What a nanobody needs in order to grip the lipoprotein GldD

An arginine stands out on an exposed strand of this target, a positive charge with greasy neighbors on either side. What must a binder offer around it? The target is the gliding motility lipoprotein GldD from Bacteroidota, and the binder is a nanobody. Every structure here is a computed model, and every change in binding is a model's prediction, not a measurement.

Target, GldD: MKFFKIILFILLAFSCNTVNQPKPKGYLSLNYPKSSYYEFLNKKFPFRFEYNSIAKVEKISNSSYKVSYPNMKATIYLNYYKVNQNLDSLLNDAYKLPYRHIVKATEIPERIFVNKNEKVYGTLFSVIGNAASQFQFFLTDSSRNFLVGSLYFYSKPNYDSLYPAIKYIEKDISHLFNTLKWK

Starting nanobody: QVQLQQSGGGLVQAGGSLRLSCAASGRTDDIYLMGWFRQAPGKEREFVGGIIIPISYSTYADSVRGRFTISRDDAKATVYLQMNSLKPEDTAVYYCATTTENGYVDRQEDYDIWGQGTQVTVSS

Backbone model:
């Protein structure tokens, strides 16, 4: 059993080391800093979360916020809605957003997220391809709060060249999901 | 503890329909999510679809989207998989599953409570 696990690990490591389609600028992007997180607390926001220390959180309007990554030319846009007899409409609108990119995407896998204790329910849509937005998501508690998020890069859409940044920011989005608390 | 009891399934001709049931018992108020998986002979188990119960939001694998629908009956603590326009490639053992853990729940490793499985056979 231990011998089999050692052999399997060696085979996986050997396979990973033989990938021969590197992107020239993509290699340099693999040196992103180790993620560390600040807690965002603001009395004016209807929710709180943790964000990467290299990013900035700014309010755009009464219901719109952004988490900007200046050195990656990337921004996560957050749009907040109150739930008031409109949950089905909000869910339908949030579902339609990622599929606006279907012409530019090869697939749009959906990942379910649940935090029962904080009542954070939602889905992350990963847009695979040369689309303008690489991640779309919604999070809600069903009864009061609805949050829609979108990741955009401010450079020409090229999935292969953006891939290291996409994977880096994906970890930050997952951390946002895990730390989100409604007020 | 939660237990999941499956029913339904069987043999159906291509183009036909079946409805699978997954009835939960025990501490059912702790169930916020139900997933459906399937495993064809000689293949790995794959995700079919799932429902986030508090918001009645369902998602589906691309291979079944538009043909399969998840619904629920809260009074019976039961979730259904309605399978329409069945194809021979839908032939598999179907499993329902849930978890009591938080986080992403999109792979079979993320589910820790499983139904016993129900055979679906679609003849050409």
């Amino acid at each position: 059993m231990k011998f089999f696990k050692i052999i399997l690990f060696i085979l996986l490591a050997f396979s990973c080391n033989t990938v021969n389609q590197p992107k020239p600028k993509g290699y340099l992007s693999l040196n992103y800093p180790k993620s560390s997180y600040y807690e965002f607390l603001n009395k004016k926001f209807p929710f709180r979360f943790e964000y990467n220390s290299i990013a900035k959180v700014e309010k755009i309007s009464n219901s719109s916020y952004k988490v900007s990554y200046p050195n990656m030319k990337a921004t996560i846009y957050l749009n907040y809605y109150k739930v008031n007899q409109n949950l089905d409409s909000l869910l339908n609108d949030a579902y339609k957003l990622p599929y606006r990119h279907i012409v530019k995407a090869t697939e749009i896998p959906e990942r379910i997220f649940v935090n029962k204790n904080e009542k954070v329910y939602g889905t992350l849509f990963s847009v695979i391809g040369n689309a303008a937005s690489q991640f779309q998501f919604f999070l809600t508690d069903s009864s009061r709060n609805f949050l829609v998020g979108s990741l955009y890069f401010y450079s020409k859409p090229n999935y292969d060249s953006l891939y290291p940044a996409i994977k880096y920011i994906e970890k930050d989005i997952s951390h946002l999901f895990n730390t989100l608390k409604w007020k | 503890q939660v237990q999941l009891q499956q029913s339904g399934g069987g043999l159906v001709q291509a183009g036909g329909s079946l409805r699978l049931s997954c009835a939960a018992s025990g501490r059912t108020d702790d169930i916020y999510l139900m997933g459906w998986f399937r495993q064809a002979p000689g293949k790995e188990r794959e995700f079919v679809g799932g429902i986030i119960i508090p918001i009645s939001y369902s998602t589906y694998a691309d291979s079944v989207r538009g043909r399969f629908t998840i619904s629920r009956d809260d009074a019976k603590a039961t979730v259904y998989l309605q399978m329409n326009s069945l194809k021979p490639e839908d032939t598999a053992v179907y499993y329902c599953a849930t978890t009591t853990e938080n986080g992403y729940v999109d792979r079979q490793e993320d589910y820790d409570i499983w139904g016993q499985g129900t055979q679906v056979t679609v003849s050409s």

Residues are numbered sequentially along each chain as shown. The arginine is the target's R111, in the strand running from E110 to N115. In the starting model, the binder's D106 forms a salt bridge with it, and the binder's Y104 packs on it and on the target's F113, L124, S174 and F177. Backbone hydrogen bonds tie the binder's G103 and V105 to the target's V114 and I112. The binder's I55 sits among the target's L87, L91, Y121, F138, T140 and S142. At one end of the strand, the binder's T59 and R65 meet the target's E110; at the other, its Y32, T100 and N102 meet the target's K116. Each trial below is compared with the working design, the best one so far.

1. What happens when the binder's N102, in CDR3, becomes methionine (N102M)? Predicted affinity falls sharply, and the working design stays as it is. N102 packs on the target's N115, and its side chain hydrogen-bonds to the backbone of K116. With M102 the model settles on no placement it can trust, so no new contacts can be read. A likely reason is that methionine is longer than asparagine and lacks its polar amide, at a spot lined by polar groups.

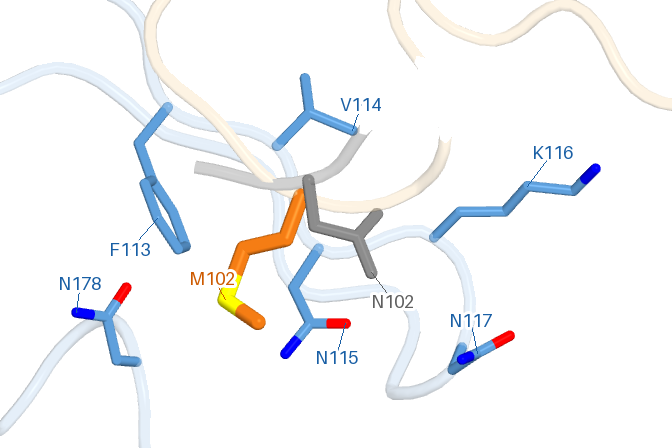
Close-up of N102M, with the old side chain in gray, the new one in orange and the target's residues, including N115 and K116, in blue. In every panel, a dashed line is a polar contact in that particular model; the description keeps to bonds found in a majority of the models.

2. What if two CDR3 residues change together, E101T/Y104W? Predicted affinity falls, so the working design is kept. E101 has no steady contact with the target, and T101 only grazes V114 and K116. W104 keeps all the packing of Y104 and adds the target's I112, but loses the hydrogen bond to S174. Elsewhere the binder's D30 gains a salt bridge with K116, while N102 loses its bond to the K116 backbone. Tryptophan's extra bulk may disturb the fit, though the pair cannot be separated here.

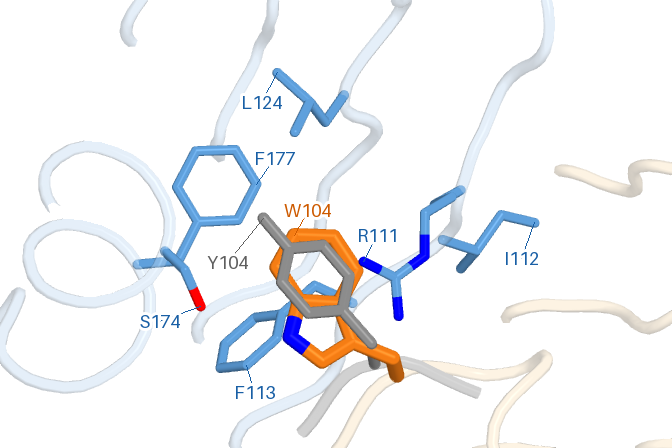
Close-up of Y104W, with the target's R111, I112, F113, L124, S174 and F177.

3. Can the binder's I55, in CDR2, be replaced by arginine (I55R)? Predicted affinity falls sharply, and the working design does not change. I55 packs on the target's L87, L91, Y121, F138, T140 and S142. R55 keeps only S142, now through a hydrogen bond. The whole pose shifts, and the binder's I52 trades I112, Y121 and G122 for V114. The probable cause is that a charged side chain is poorly suited to a largely greasy pocket.

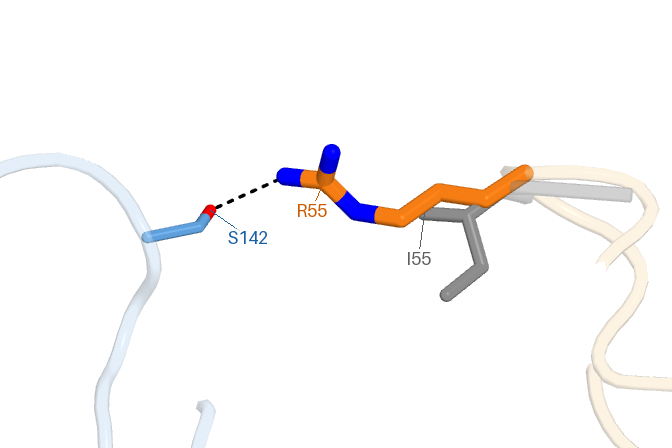
Close-up of I55R, with the old binder laid onto the new pose and the target's S142 shown.

4. What do E101T/R107L, both in CDR3, do together? Predicted affinity rises, and this pair is carried forward as the new working design. Neither position touches the target steadily, before or after. The changes appear elsewhere on the binder: D30 forms a salt bridge with the target's K116, Y32 also packs on V114, and Y57 hydrogen-bonds to E110. The D30 bridge also appeared in trial 2, which shares E101T, so it does not secure a gain by itself. The contacts do not show how two residues away from the target bring this about, or which one matters more.

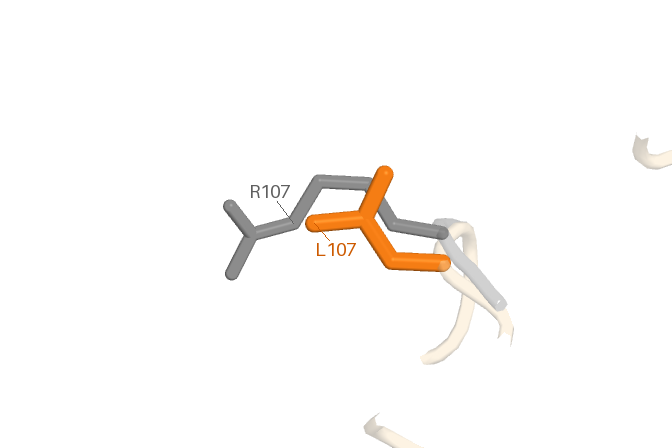
Close-up of R107L, with no target residue close enough to be drawn.

5. Would glutamate serve at position 102 of the binder (N102E)? Predicted affinity falls sharply, so the substitution is dropped. In the working design N102 packs on and hydrogen-bonds to the target's N115, and its side chain also bonds to the K116 backbone. The model finds no dependable placement for the E102 variant. Glutamate is polar, as asparagine is, but it is longer and charged. Together with N102M, this hints that a longer side chain is hard to fit here.

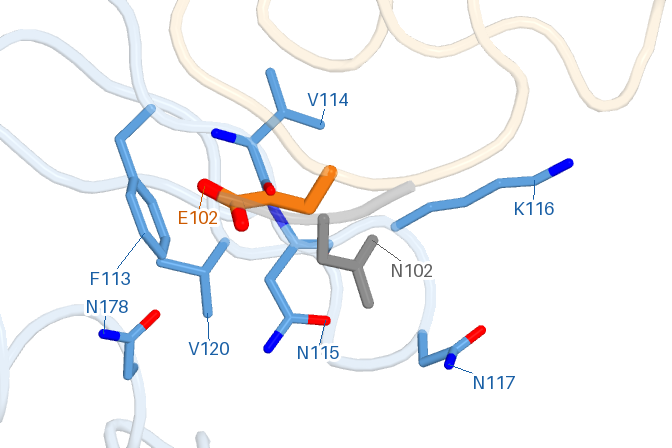
Close-up of N102E, with the variant laid onto the earlier design's pose, near the target's N115 and K116.

6. How does the binder's P54, in CDR2, respond to becoming lysine (P54K)? Predicted affinity falls sharply, and the working design stands. P54 packs on the target's Y121. Once lysine replaces it, the model no longer commits to a pose, so the fate of that contact is unknown. One plausible reason is that a compact, rigid proline suits the face of a tyrosine better than a long, flexible, charged chain.

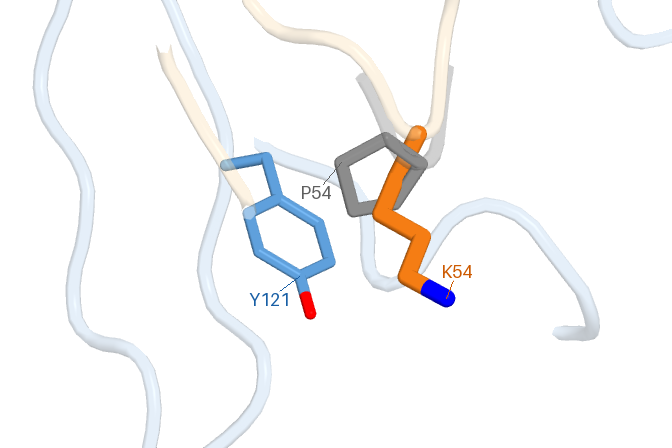
Close-up of P54K, with the target's Y121.

7. What follows from Y57L/T99A, one substitution in CDR2 and one in CDR3? Predicted affinity falls sharply, and the working design remains. Y57 packs on the target's Y95 and F138 and hydrogen-bonds to E110. L57 keeps Y95, picks up I112, and loses both F138 and the bond to E110. T99 has no steady contact, and neither does A99. Nearby, the binder's L33 moves from I112 to V114, and I55 lets go of L87. Leucine has neither an aromatic ring nor a hydroxyl, which may explain part of the fall, but the share owed to T99A is unknown.

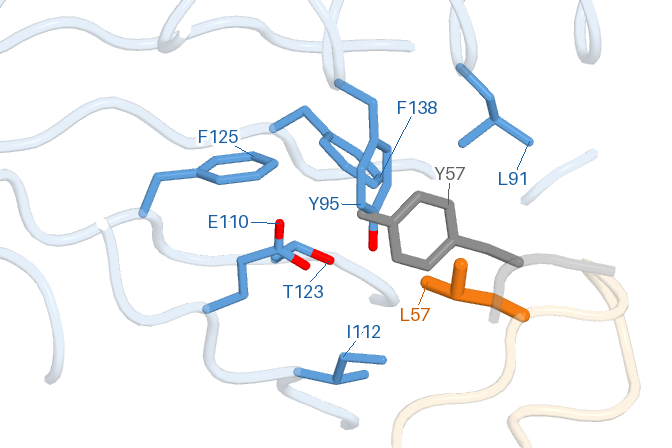
Close-up of Y57L, with target residues including Y95, E110, I112 and F138.

8. And Y57P/T59D, both in CDR2? Predicted affinity falls sharply; nothing is carried forward. Y57 makes the contacts just described, while T59 hydrogen-bonds to the target's E110 and packs on I112. No trustworthy pose emerges for the double variant. D59 would bring a negative charge toward the negative E110, a likely source of repulsion, and P57 gives up the tyrosine's ring and hydroxyl. Since the two came together, neither can be blamed alone.

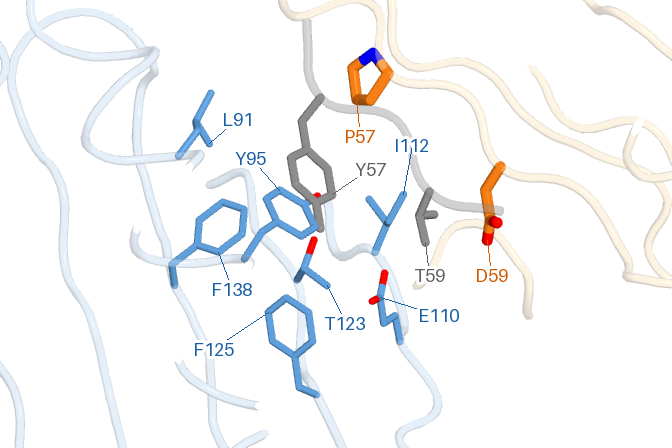
Close-up of Y57P/T59D, with target residues including Y95, E110, I112 and F138.

9. What if the binder's N102 becomes serine (N102S)? Predicted affinity holds about steady, and the working design is left as it was. S102 still packs on the target's N115 and hydrogen-bonds to it, but the bond to the K116 backbone is gone. Elsewhere the binder's Y57 gains packing on T123, and D106 loses its packing on R111. Serine is small and polar, which probably lets it stand in for asparagine where methionine and glutamate did not.

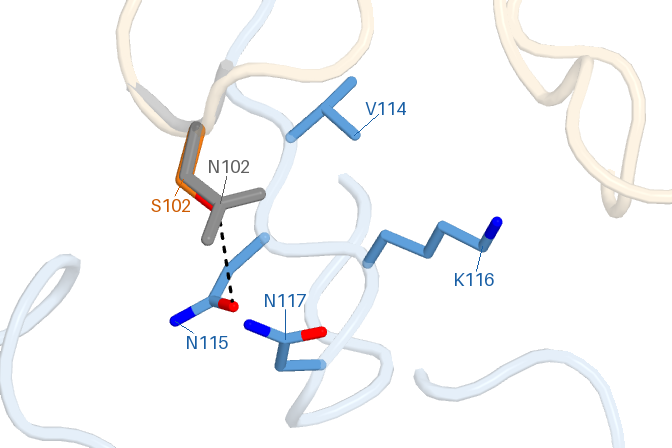
Close-up of N102S, with the target's V114, N115, K116 and N117.

10. Does the binder's Y32, in CDR1, need its aromatic ring, or will valine do (Y32V)? Predicted affinity rises, and Y32V joins E101T/R107L in the new working design. Y32 packs on the target's V114 and K116. V32 keeps both and also packs on Y121. A small, greasy side chain seems a good match for V114 and the ring of Y121, so the larger tyrosine is not needed here.

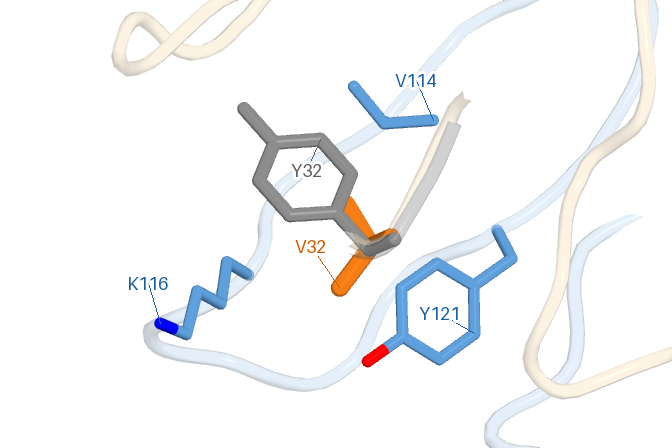
Close-up of Y32V, with the target's V114, K116 and Y121.

11. What does Y104W do without a partner? Predicted affinity falls, and the working design is unchanged. W104 again holds the packing on the target's R111, F113, L124, S174 and F177, adds I112, and loses the hydrogen bond to S174. Around it, the binder's L33 shifts from I112 to V114, I55 loses L87, and N102 loses its hydrogen bond to N115. The larger ring system may be pushing its neighbors out of their best positions, so more packing at one residue need not mean better predicted binding.

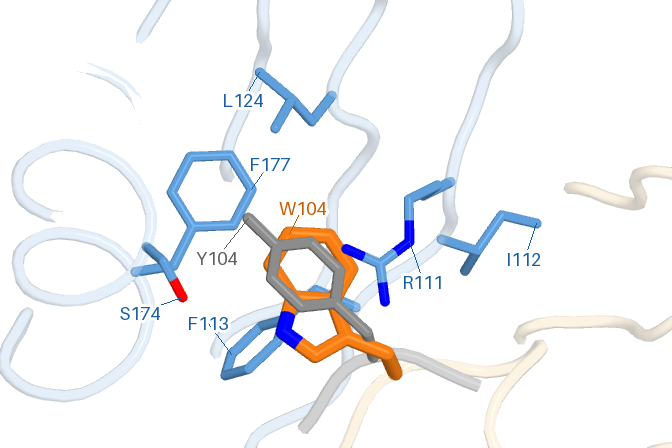
Close-up of Y104W alone, with the target's R111, I112, F113, L124, S174 and F177.

12. How do P54K/N102E fare as a pair? Predicted affinity falls sharply, and the working design holds its place. P54 packs on the target's Y121; N102 packs on and bonds to N115 and reaches the K116 backbone. The model offers no reliable pose for the pair, so neither new side chain can be described. Both are longer than what they replace and both carry a charge, which probably suits neither spot, but this trial cannot divide the loss between them.

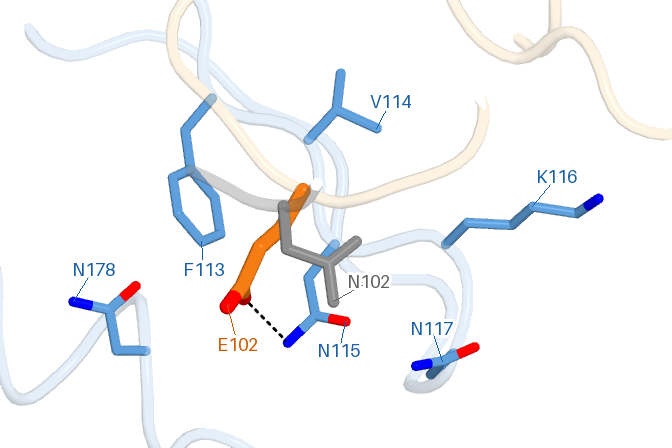
Close-up of N102E, with target residues including N115, K116 and N117.

13. And P54K by itself, now that the binder has valine at 32? Predicted affinity falls, and proline is kept. This time the pose can be read: K54 still packs on the target's Y121. However, the binder's V32 loses its packing on V114, and its D62 comes close to the target's E107, which carries the same negative charge. The contact with Y121 survives, so its loss cannot be the explanation; lysine's length and flexibility may instead unsettle the surroundings.

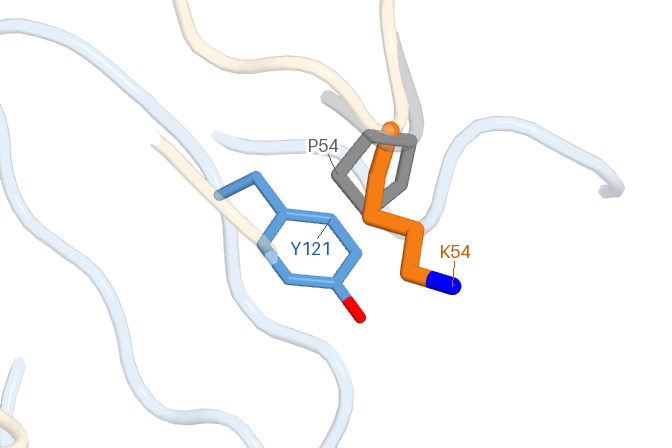
Close-up of P54K on the design with V32, with the target's Y121.

14. What does Y57L do when nothing else changes? Predicted affinity falls, so tyrosine stays. L57 still packs on the target's Y95 and F138, but the hydrogen bond to E110 disappears, and the binder's I55 loses its packing on F138. Leucine can supply grease but no hydrogen bond from its side chain, which is a likely reason for the loss. The drop is smaller than in trial 7, but that trial also carried T99A and began from an earlier design.

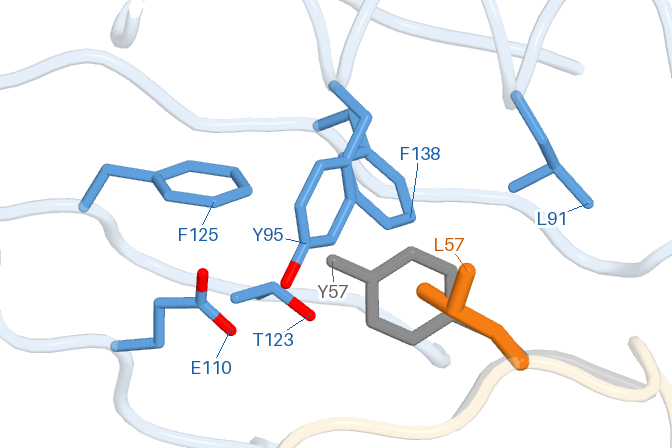
Close-up of Y57L alone, with target residues including Y95, E110 and F138.

15. Could a lysine replace the tyrosine at 104 (Y104K)? Predicted affinity falls sharply, and the substitution is not kept. All of Y104's packing on the target's R111, F113, L124, S174 and F177 vanishes, as does the bond to S174. Only a backbone hydrogen bond to V114 is seen at K104. The binder's N102 also loses its contacts with N115. Lysine has no ring to offer the greasy residues, and its positive charge is probably unwelcome near R111.

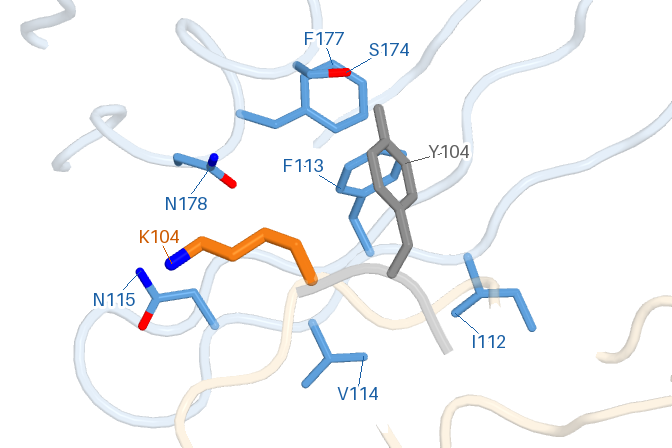
Close-up of Y104K, with target residues including F113, V114, S174 and F177.

16. What if the binder's I52, in CDR2, is cut back to alanine (I52A)? Predicted affinity falls sharply, and isoleucine stays. I52 packs on the target's I112, Y121 and G122; A52 makes only faint contact with I112 and V114. The pose shifts, moving P54 onto V114 and K116, while V32 loses Y121, L33 loses I112 and I55 loses L87. Alanine is probably too small to fill the space, leaving the surrounding packing without support.

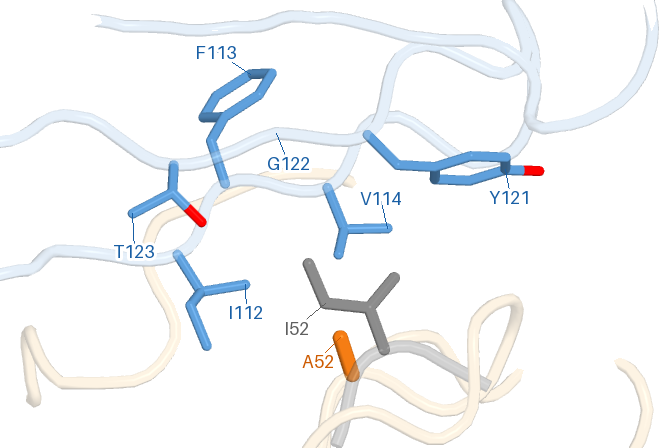
Close-up of I52A, with target residues including I112, V114, Y121 and G122.

17. What do S58I/Y104W do together? Predicted affinity falls sharply, and the working design is retained. S58, in CDR2, has no steady contact, and I58 just grazes the target's E110 and I112. W104 packs as before, adds I112, and this time keeps the hydrogen bond to S174. Even so, the binder's I55 loses L87 and V32 loses V114. Y104W alone costs less on the same design, so S58I seems to add harm, perhaps because isoleucine is bulkier and greasier than serine.

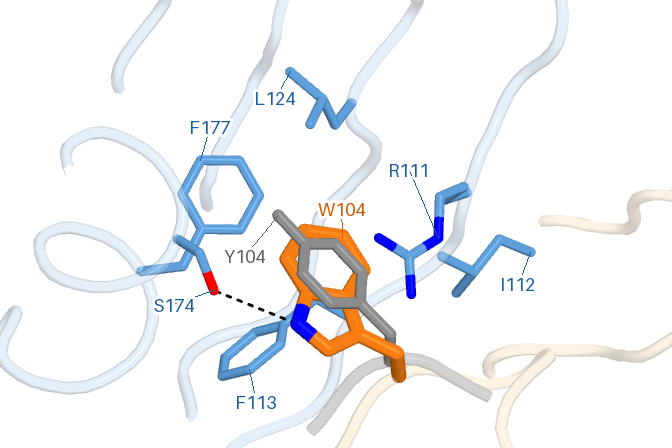
Close-up of Y104W from the S58I/Y104W pair, with the target's R111, I112, F113, L124, S174 and F177.

18. Is the salt bridge to the target's arginine needed, or can the binder's D106 become serine (D106S)? Predicted affinity stays about level, and aspartate is kept. D106 packs on R111 and forms a salt bridge with it; S106 keeps the packing but not the bridge. A bridge between opposite charges would be expected to help, yet the contacts do not show what makes up for its loss.

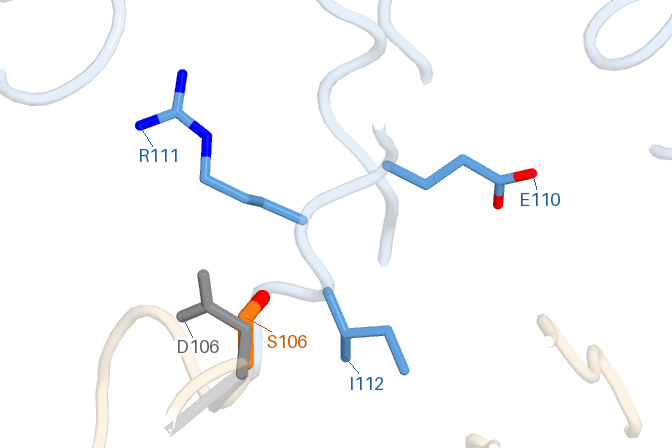
Close-up of D106S, with the target's E110, R111 and I112.

The best design overall is therefore the one carrying Y32V/E101T/R107L, with a predicted affinity far above that of the start. Its modelled interface is confident.

Final nanobody: QVQLQQSGGGLVQAGGSLRLSCAASGRTDDIVLMGWFRQAPGKEREFVGGIIIPISYSTYADSVRGRFTISRDDAKATVYLQMNSLKPEDTAVYYCATTTTNGYVDLQEDYDIWGQGTQVTVSS

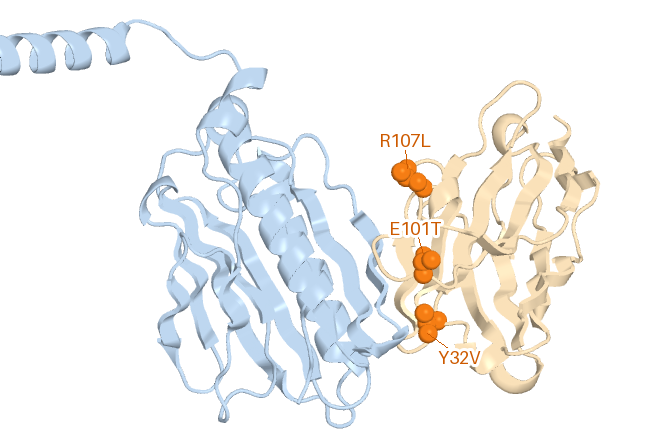
The whole final complex, with the target in pale blue, the binder in pale orange and the side chains that differ from the start as orange spheres.

So what does this target want from a binder? The predictions favor a greasy core in CDR2. Position 55 calls for a greasy side chain such as isoleucine among L87, L91, Y121 and F138, and arginine fails there. Position 52 wants the bulk of isoleucine against I112, Y121 and G122, since alanine leaves too little. Position 54 does better with compact proline against Y121 than with lysine.

Two tyrosines are favored for both their rings and their polar groups. At 104, tyrosine suits the mixed patch of R111, F113, L124, S174 and F177; tryptophan is predicted to be worse, and lysine much worse. At 57, tyrosine packs on Y95 and F138 and bonds to E110, and leucine is a poorer substitute. An acid at 59, facing E110, looks unwise, though it was tried only alongside Y57P.

Near N115 and K116, position 102 favors a short, polar side chain: asparagine or serine, not methionine or glutamate. Position 32 favors small, greasy valine over tyrosine. At 106, aspartate and serine are predicted to do about equally well, so the salt bridge to R111 looks optional.

Finally, residues that do not touch the target can still matter. E101T/R107L helped as a pair, for reasons the contacts leave open, while S58I appears to hurt. The predictions favor keeping the packing around the strand intact over adding bulk or charge to gain one more contact.